Tuning a nanobody against a barstar family protein

The target is a barstar family protein from Mycobacteriales: MSALRARLQDTGYVVRDVRAAKMTTVAGVFDEFAAALQFPFYFGENKDAFDECLADLDDFVGLAFGYVVMVRDAELLLAAEPQQRVWFFDAMDCAARVWAARPTPIAFRVVLQGVPARIRQGFSGEDLPTLRLPS

The starting nanobody, numbered sequentially rather than by an antibody scheme: QVQLVESGGGSVQAGGSLRLSCAASGVTVSNYRMGWFRQAPGKQREFVAAIFRGDGPAYYADSVKGRFTITRDNAKNTMYLQMDSLKPEDTAVYYCNARRINRYSPYEDYWGQGTQVTVSS

The predicted pose of the binder on its target:
Amino acid sequence: MSALRARLQDTGYVVRDVRAAKMTTVAGVFDEFAAALQFPFYFGENKDAFDECLADLDDFVGLAFGYVVMVRDAELLLAAEPQQRVWFFDAMDCAARVWAARPTPIAFRVVLQGVPARIRQGFSGEDLPTLRLPS
Amino acid sequence: QVQLVESGGGSVQAGGSLRLSCAASGVTVSNYRMGWFRQAPGKQREFVAAIFRGDGPAYYADSVKGRFTITRDNAKNTMYLQMDSLKPEDTAVYYCNARRINRYSPYEDYWGQGTQVTVSS
Repeated sequence: MSALRARLQDTGYVVRDVRAAKMTTVAGVFDEFAAALQFPFYFGENKDAFDECLADLDDFVGLAFGYVVMVRDAELLLAAEPQQRVWFFDAMDCAARVWAARPTPIAFRVVLQGVPARIRQGFSGEDLPTLRLPS
Repeated sequence: QVQLVESGGGSVQAGGSLRLSCAASGVTVSNYRMGWFRQAPGKQREFVAAIFRGDGPAYYADSVKGRFTITRDNAKNTMYLQMDSLKPEDTAVYYCNARRINRYSPYEDYWGQGTQVTVSS
């Protein structure tokens, strides 16, 4: 973990942690991402505003070669609202597509930690931007 | 066809002021996150200031807080950047930017051509 973070930071990536234990609900996702990615304190806490802030990371945390969101204890993600997990991974995919569509493409990746590989199938989906780096 | 046209750049002495304008056509500025970025020679483009869409608040890079003010005039479909207490490190090409994301439409990310600001000591 710390070796992966160090390598990413050395290559110009912005790496931020979010704790799924704080994100058992959609409201928790908004709070944890806003803290980790420095969204303006009073952004409208709704799904459209969330998508917008994820597309504007260079406003908040600066332009980078890539953005990596590390989800700790990922089995707890939206555990109180599991029907919202599809929304969450659709939002991550939308962010990845937005950053990839820039003239100089920029990576946006989500790394799920603490989740066995079988459980990751339920989280990752076919279009999820899950990062696995060689080390 | 979308156009963002910056104006108001120029040369000033340190401590001086300039006001940049970004006149938009093909978009309604209130429907977009409108922003200013700048790029000095040999440096990466950096965020300066932006306004959320609608009646949302303005926000600023730490290096310009208290000196720069971004505003939007919806009637003129124009965004402004008032730059006060200018410093030599503010020397850069300033770009107007309009962004909108919609899951049902292509991502919209429009840029102006840029306007040069030069602050001499």

The site is largely helical and acidic, with the target's Asp51, Glu52, Asp56, Asp58 and Asp59 flanked by less polar patches at Tyr42/Phe60 and Cys94/Val98. All three CDRs of the binder and its framework Phe37 and Phe47 meet this surface. All structures and binding effects here are computed predictions rather than measurements.

What does Arg33Gly in CDR1 do? Result: It is predicted to be very harmful. The binder's Arg33 forms salt bridges with target Asp56 and Asp59. Glycine has no side chain to offer them, which probably explains why this mutant cannot be placed reliably.

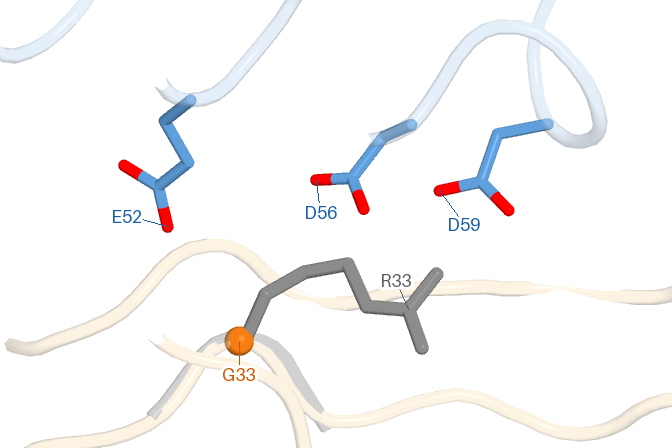
Arg33Gly overlaid on the earlier pose, with the old side chain gray, the new residue orange and target Glu52, Asp56 and Asp59 blue. Dashes in these pictures mark polar contacts in a single prediction; the discussion ignores those that don't recur across predictions.

How does Arg33Lys compare with the running best? Result: The modelled interaction gets weaker. Lysine keeps the charge, but its pose is uncertain. Arginine's broad guanidinium group may be better at spanning two aspartates.

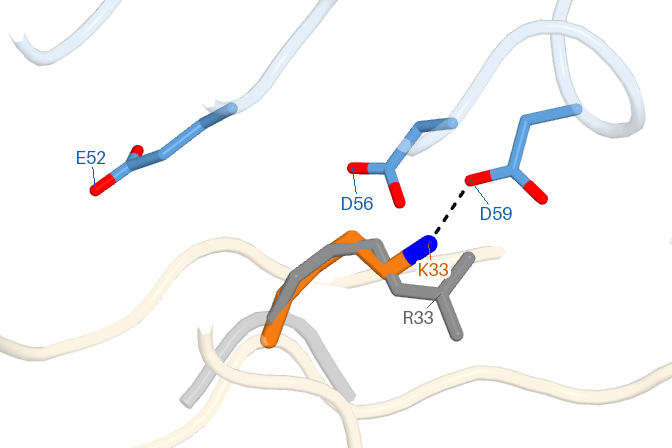
Arg33Lys beside target Glu52, Asp56 and Asp59.

What follows from Pro57Phe in CDR2? Result: It is predicted to diminish binding. Proline rests against target Tyr42, and the mutant has no dependable pose. The loop may need proline's rigidity or its compactness.

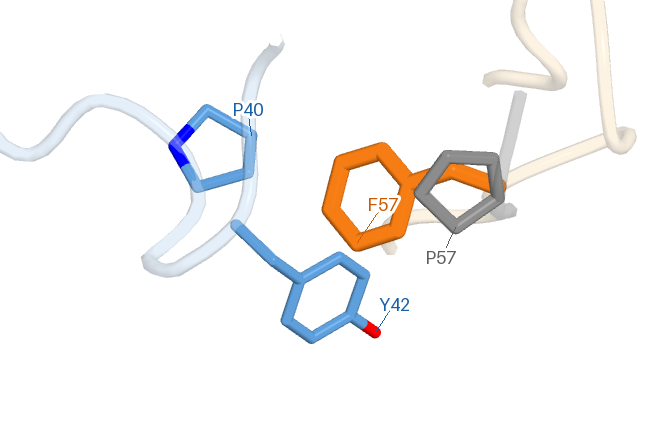
Pro57Phe overlaid on the earlier pose, near target Pro40 and Tyr42.

What about Tyr107Val in CDR3? Result: The modelled interaction gets much weaker. Tyrosine lies against target Val98. The short valine may not reach that far, though no clear pose emerges to confirm this.

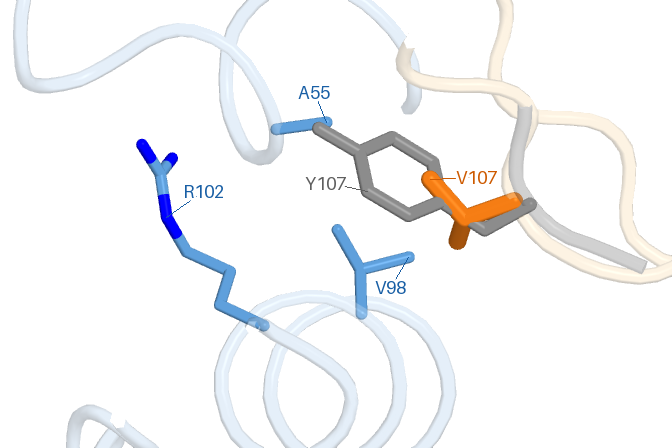
Tyr107Val overlaid on the earlier pose, near target Ala55, Val98 and Arg102.

How does Arg33Thr fare? Result: It is predicted to diminish binding sharply. The pose is unresolved, but a short, neutral threonine cannot replace the salt bridges to target Asp56 and Asp59. Since lysine costs less than glycine or threonine, charge and reach both seem to matter.

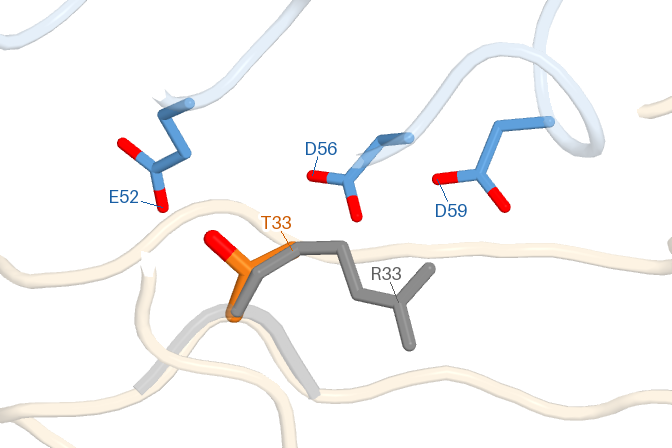
Arg33Thr overlaid on the earlier pose, near target Glu52, Asp56 and Asp59.

What does Ile101Leu in CDR3 do? Result: It is predicted to be harmful. Isoleucine fits against target Asp51, Glu52, Cys94 and Val98, while the mutant's placement is uncertain. Leucine is the same size but branches differently, suggesting that shape counts here.

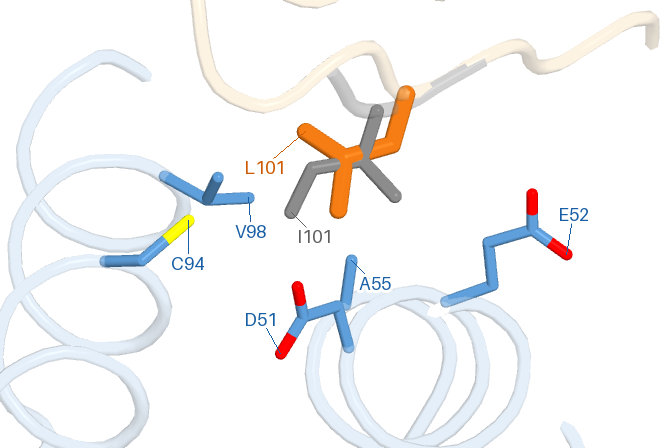
Ile101Leu among target Asp51, Glu52, Ala55, Cys94 and Val98.

What happens with Arg103Lys in CDR3? Result: The modelled interaction gets weaker. Arginine pairs with target Asp51 and touches Ala91. Lysine yields no trustworthy pose, so charge alone apparently does not reproduce that fit.

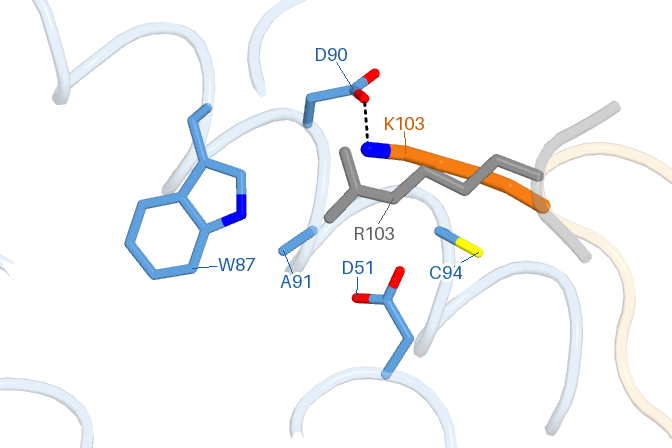
Arg103Lys near target Asp51, Ala91 and Cys94.

And Ala50Asn in CDR2? Result: It is predicted to diminish binding. Alanine only grazes target Asp59, and the mutant cannot be placed with confidence, so the contacts leave this loss unexplained.

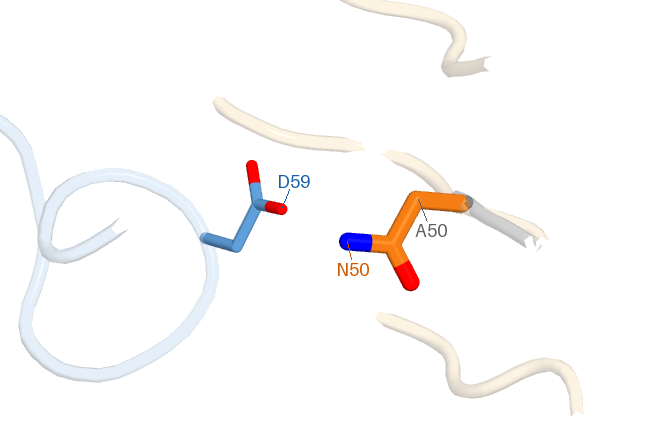
Ala50Asn overlaid on the earlier pose, near target Asp59.

What follows from Phe52Arg in CDR2? Result: It is predicted to boost binding, and this mutant becomes the running best. Phenylalanine lies against target Pro40, Phe43 and Cys53. Arginine instead leans on target Tyr42 and forms salt bridges with Glu52 and Asp56, plausibly a better match for this acidic surface. Elsewhere, binder Tyr59 shifts from target Pro40 to Tyr42, binder Ile101 reaches target Ala55, and binder Arg33 loses its packing against target Asp56.

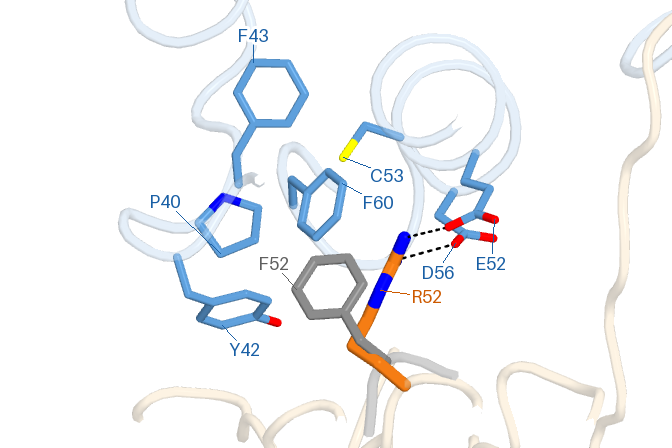
Phe52Arg among target Pro40, Tyr42, Phe43, Glu52, Cys53 and Asp56.

How does Tyr59Ile in CDR2 fare? Result: It is predicted to be harmful. Tyrosine contacts target Tyr42 and Phe60 and hydrogen-bonds to Asp59. Isoleucine keeps both aromatic neighbours and adds target Pro40, but loses Asp59. Binder Arg52 also gives up its salt bridge to target Asp56, and either loss could contribute.

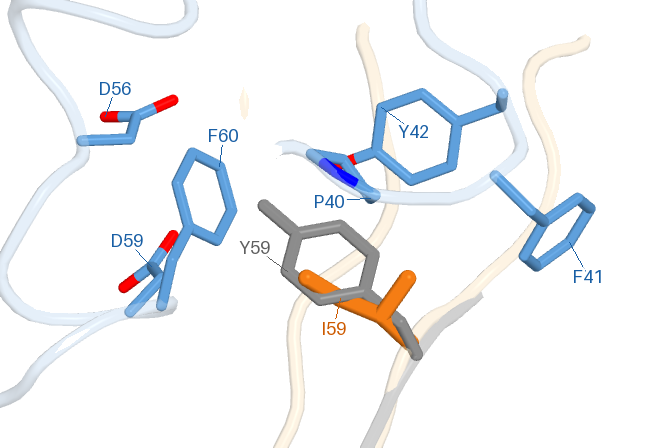
Tyr59Ile beside target Pro40, Tyr42, Asp59 and Phe60.

What does Arg103Val do? Result: The modelled interaction gets far weaker. In the running best, arginine pairs with target Asp51 and lies along Ala91 and Cys94. Valine gives no reliable pose, probably because it lacks both the charge and the length.

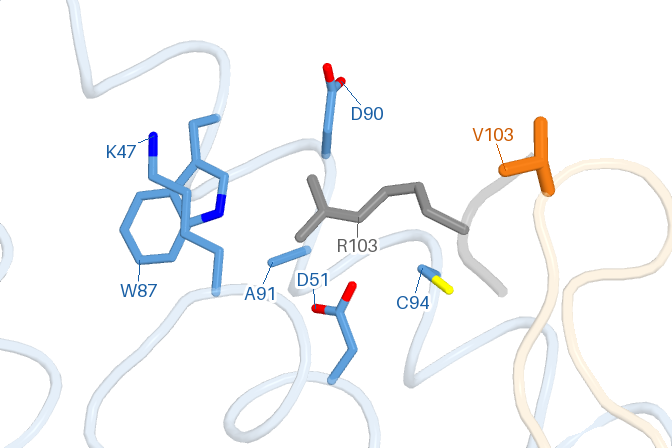
Arg103Val overlaid on the earlier pose, near target Asp51, Ala91 and Cys94.

What about Tyr59Ser? Result: It is predicted to diminish binding. Serine retains only the contact with target Tyr42, and binder Ile101 slips off target Cys94. A hydroxyl seems of little use here without the ring that carries it out to target Asp59 and covers Phe60.

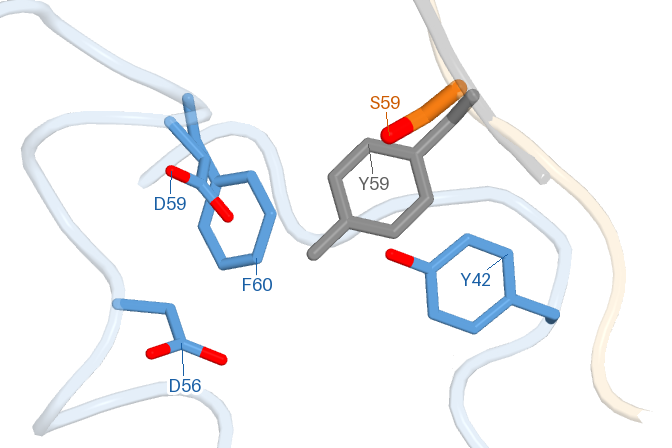
Tyr59Ser beside target Tyr42, Asp56, Asp59 and Phe60.

What happens with Ile101Phe? Result: The modelled interaction gets stronger, and the mutation joins Phe52Arg in the running best. The ring keeps target Asp51, Ala55, Cys94 and Val98 as neighbours and leaves Glu52. A larger, flat side chain may cover this patch better than isoleucine or leucine. Shifts elsewhere may also matter: binder Pro57 meets target Phe41 and binder Arg99 pairs with target Asp59, while binder Arg52 loses its bridge to target Asp56.

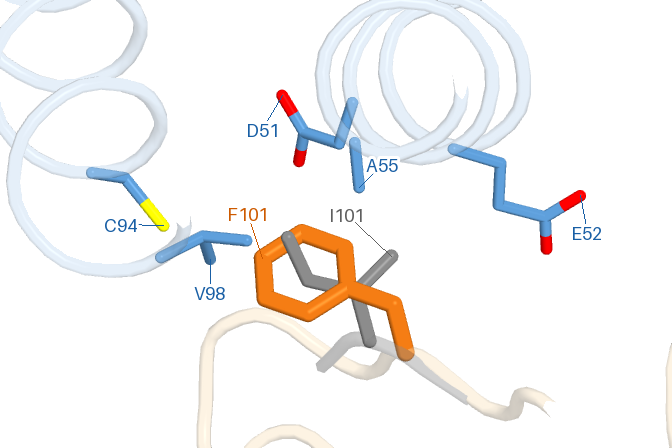
Ile101Phe among target Asp51, Glu52, Ala55, Cys94 and Val98.

How does Tyr59Lys compare? Result: It is predicted to be very harmful. Tyrosine now hydrogen-bonds to both Tyr42 and Asp59 of the target while touching Phe60. The lysine mutant finds no clear pose, suggesting that a positive charge cannot stand in for the ring and hydroxyl, even beside an aspartate.

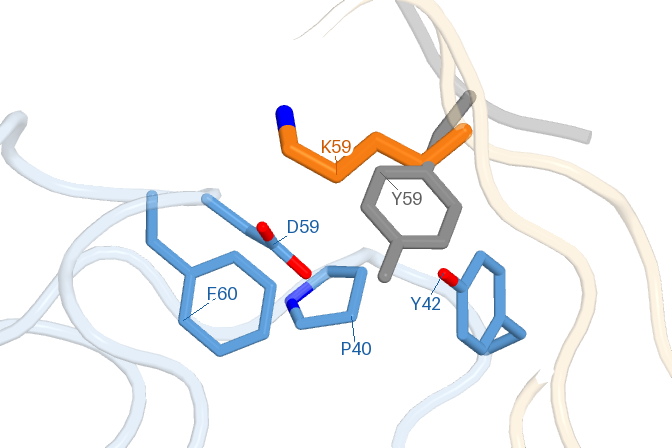
Tyr59Lys beside target Pro40, Tyr42, Asp59 and Phe60.

What does Tyr107Arg do? Result: It is predicted to be helpful and is carried into the running best. Arginine preserves the contact with target Val98 and adds a hydrogen bond to the backbone of Ala55. Reach, which valine lacks, plus a hydrogen-donating tip may explain the gain. Meanwhile, binder Arg99 escapes the like charge of target Arg102 but loses its bridge to target Asp59, and binder Arg103 leaves target Ala91.

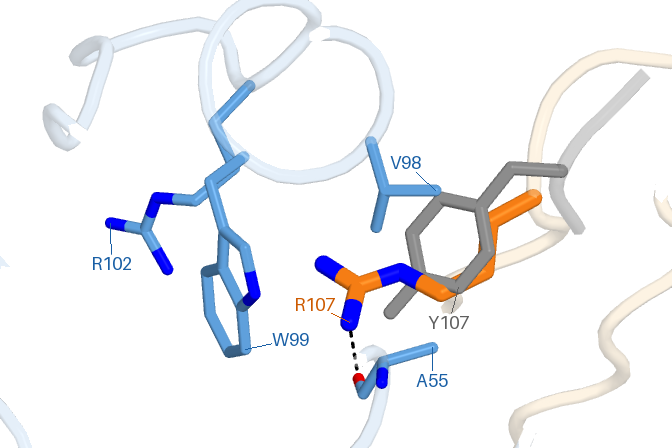
Tyr107Arg near target Ala55, Val98, Trp99 and Arg102.

How does Tyr59Ile fare in this background? Result: It is predicted to diminish binding greatly. Isoleucine cannot make tyrosine's hydrogen bonds to target Tyr42 and Asp59, and this time no dependable pose emerges. The cost of a mutation appears to depend on the rest of the interface.

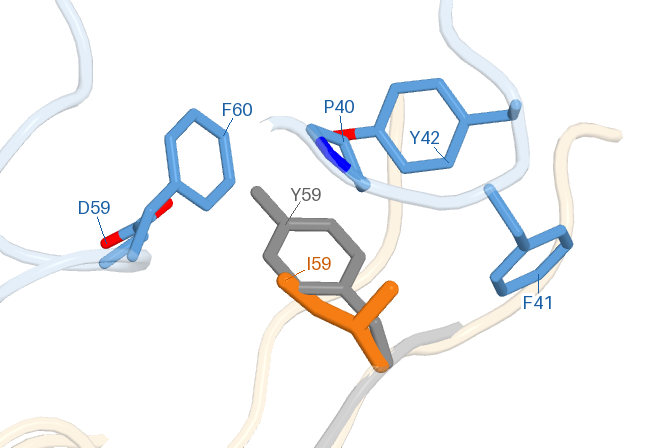
Tyr59Ile overlaid on the earlier pose, near target Tyr42, Asp59 and Phe60.

What follows from Ala58Thr in CDR2? Result: It is predicted to be harmless, with no clear gain, and is not kept. Alanine merely brushes target Phe41 and threonine makes no lasting contact, consistent with a peripheral position.

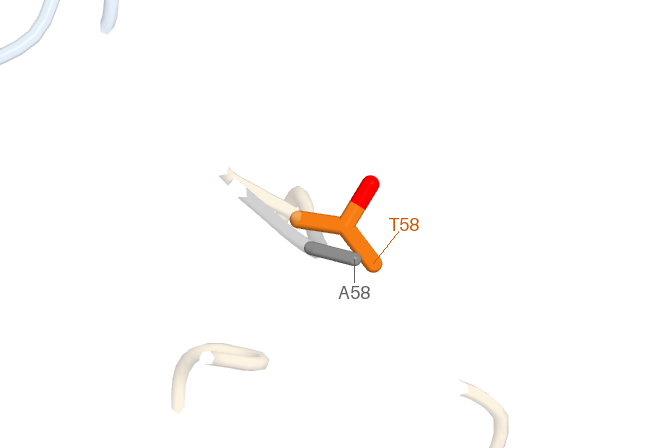
Ala58Thr, with no target residue close enough to draw.

The best design overall carries Phe52Arg/Ile101Phe/Tyr107Arg: QVQLVESGGGSVQAGGSLRLSCAASGVTVSNYRMGWFRQAPGKQREFVAAIRRGDGPAYYADSVKGRFTITRDNAKNTMYLQMDSLKPEDTAVYYCNARRFNRYSPREDYWGQGTQVTVSS

Its modelled interaction is far stronger than that of the starting nanobody, although the interface is predicted with only moderate confidence.

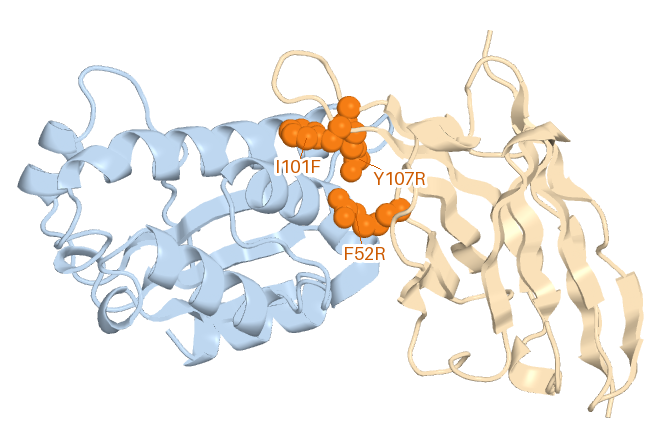
The final complex, with the target pale blue, the binder pale orange and the side chains changed by Phe52Arg/Ile101Phe/Tyr107Arg as orange spheres.

The predictions favor a binder that meets this target's acidic residues with arginines: binder Arg33 at target Asp59, Arg52 and Arg53 at target Glu52, Arg99 at target Asp56 and Asp58, and Arg103 at target Asp51. Beside target Ala55 and Val98, they favor an aromatic ring at binder position 101 and a long hydrogen-bond donor at 107. Around target Tyr42, they favor keeping the binder's Pro57 and Tyr59, the latter apparently for both its ring and its hydroxyl.

They disfavor short side chains at binder positions 33, 103 and 107, asparagine at 50, and isoleucine, serine or lysine at 59. Even conservative swaps, lysine at 33 or 103 and leucine at 101, are predicted to weaken binding, so a side chain's shape deserves as much attention as its charge.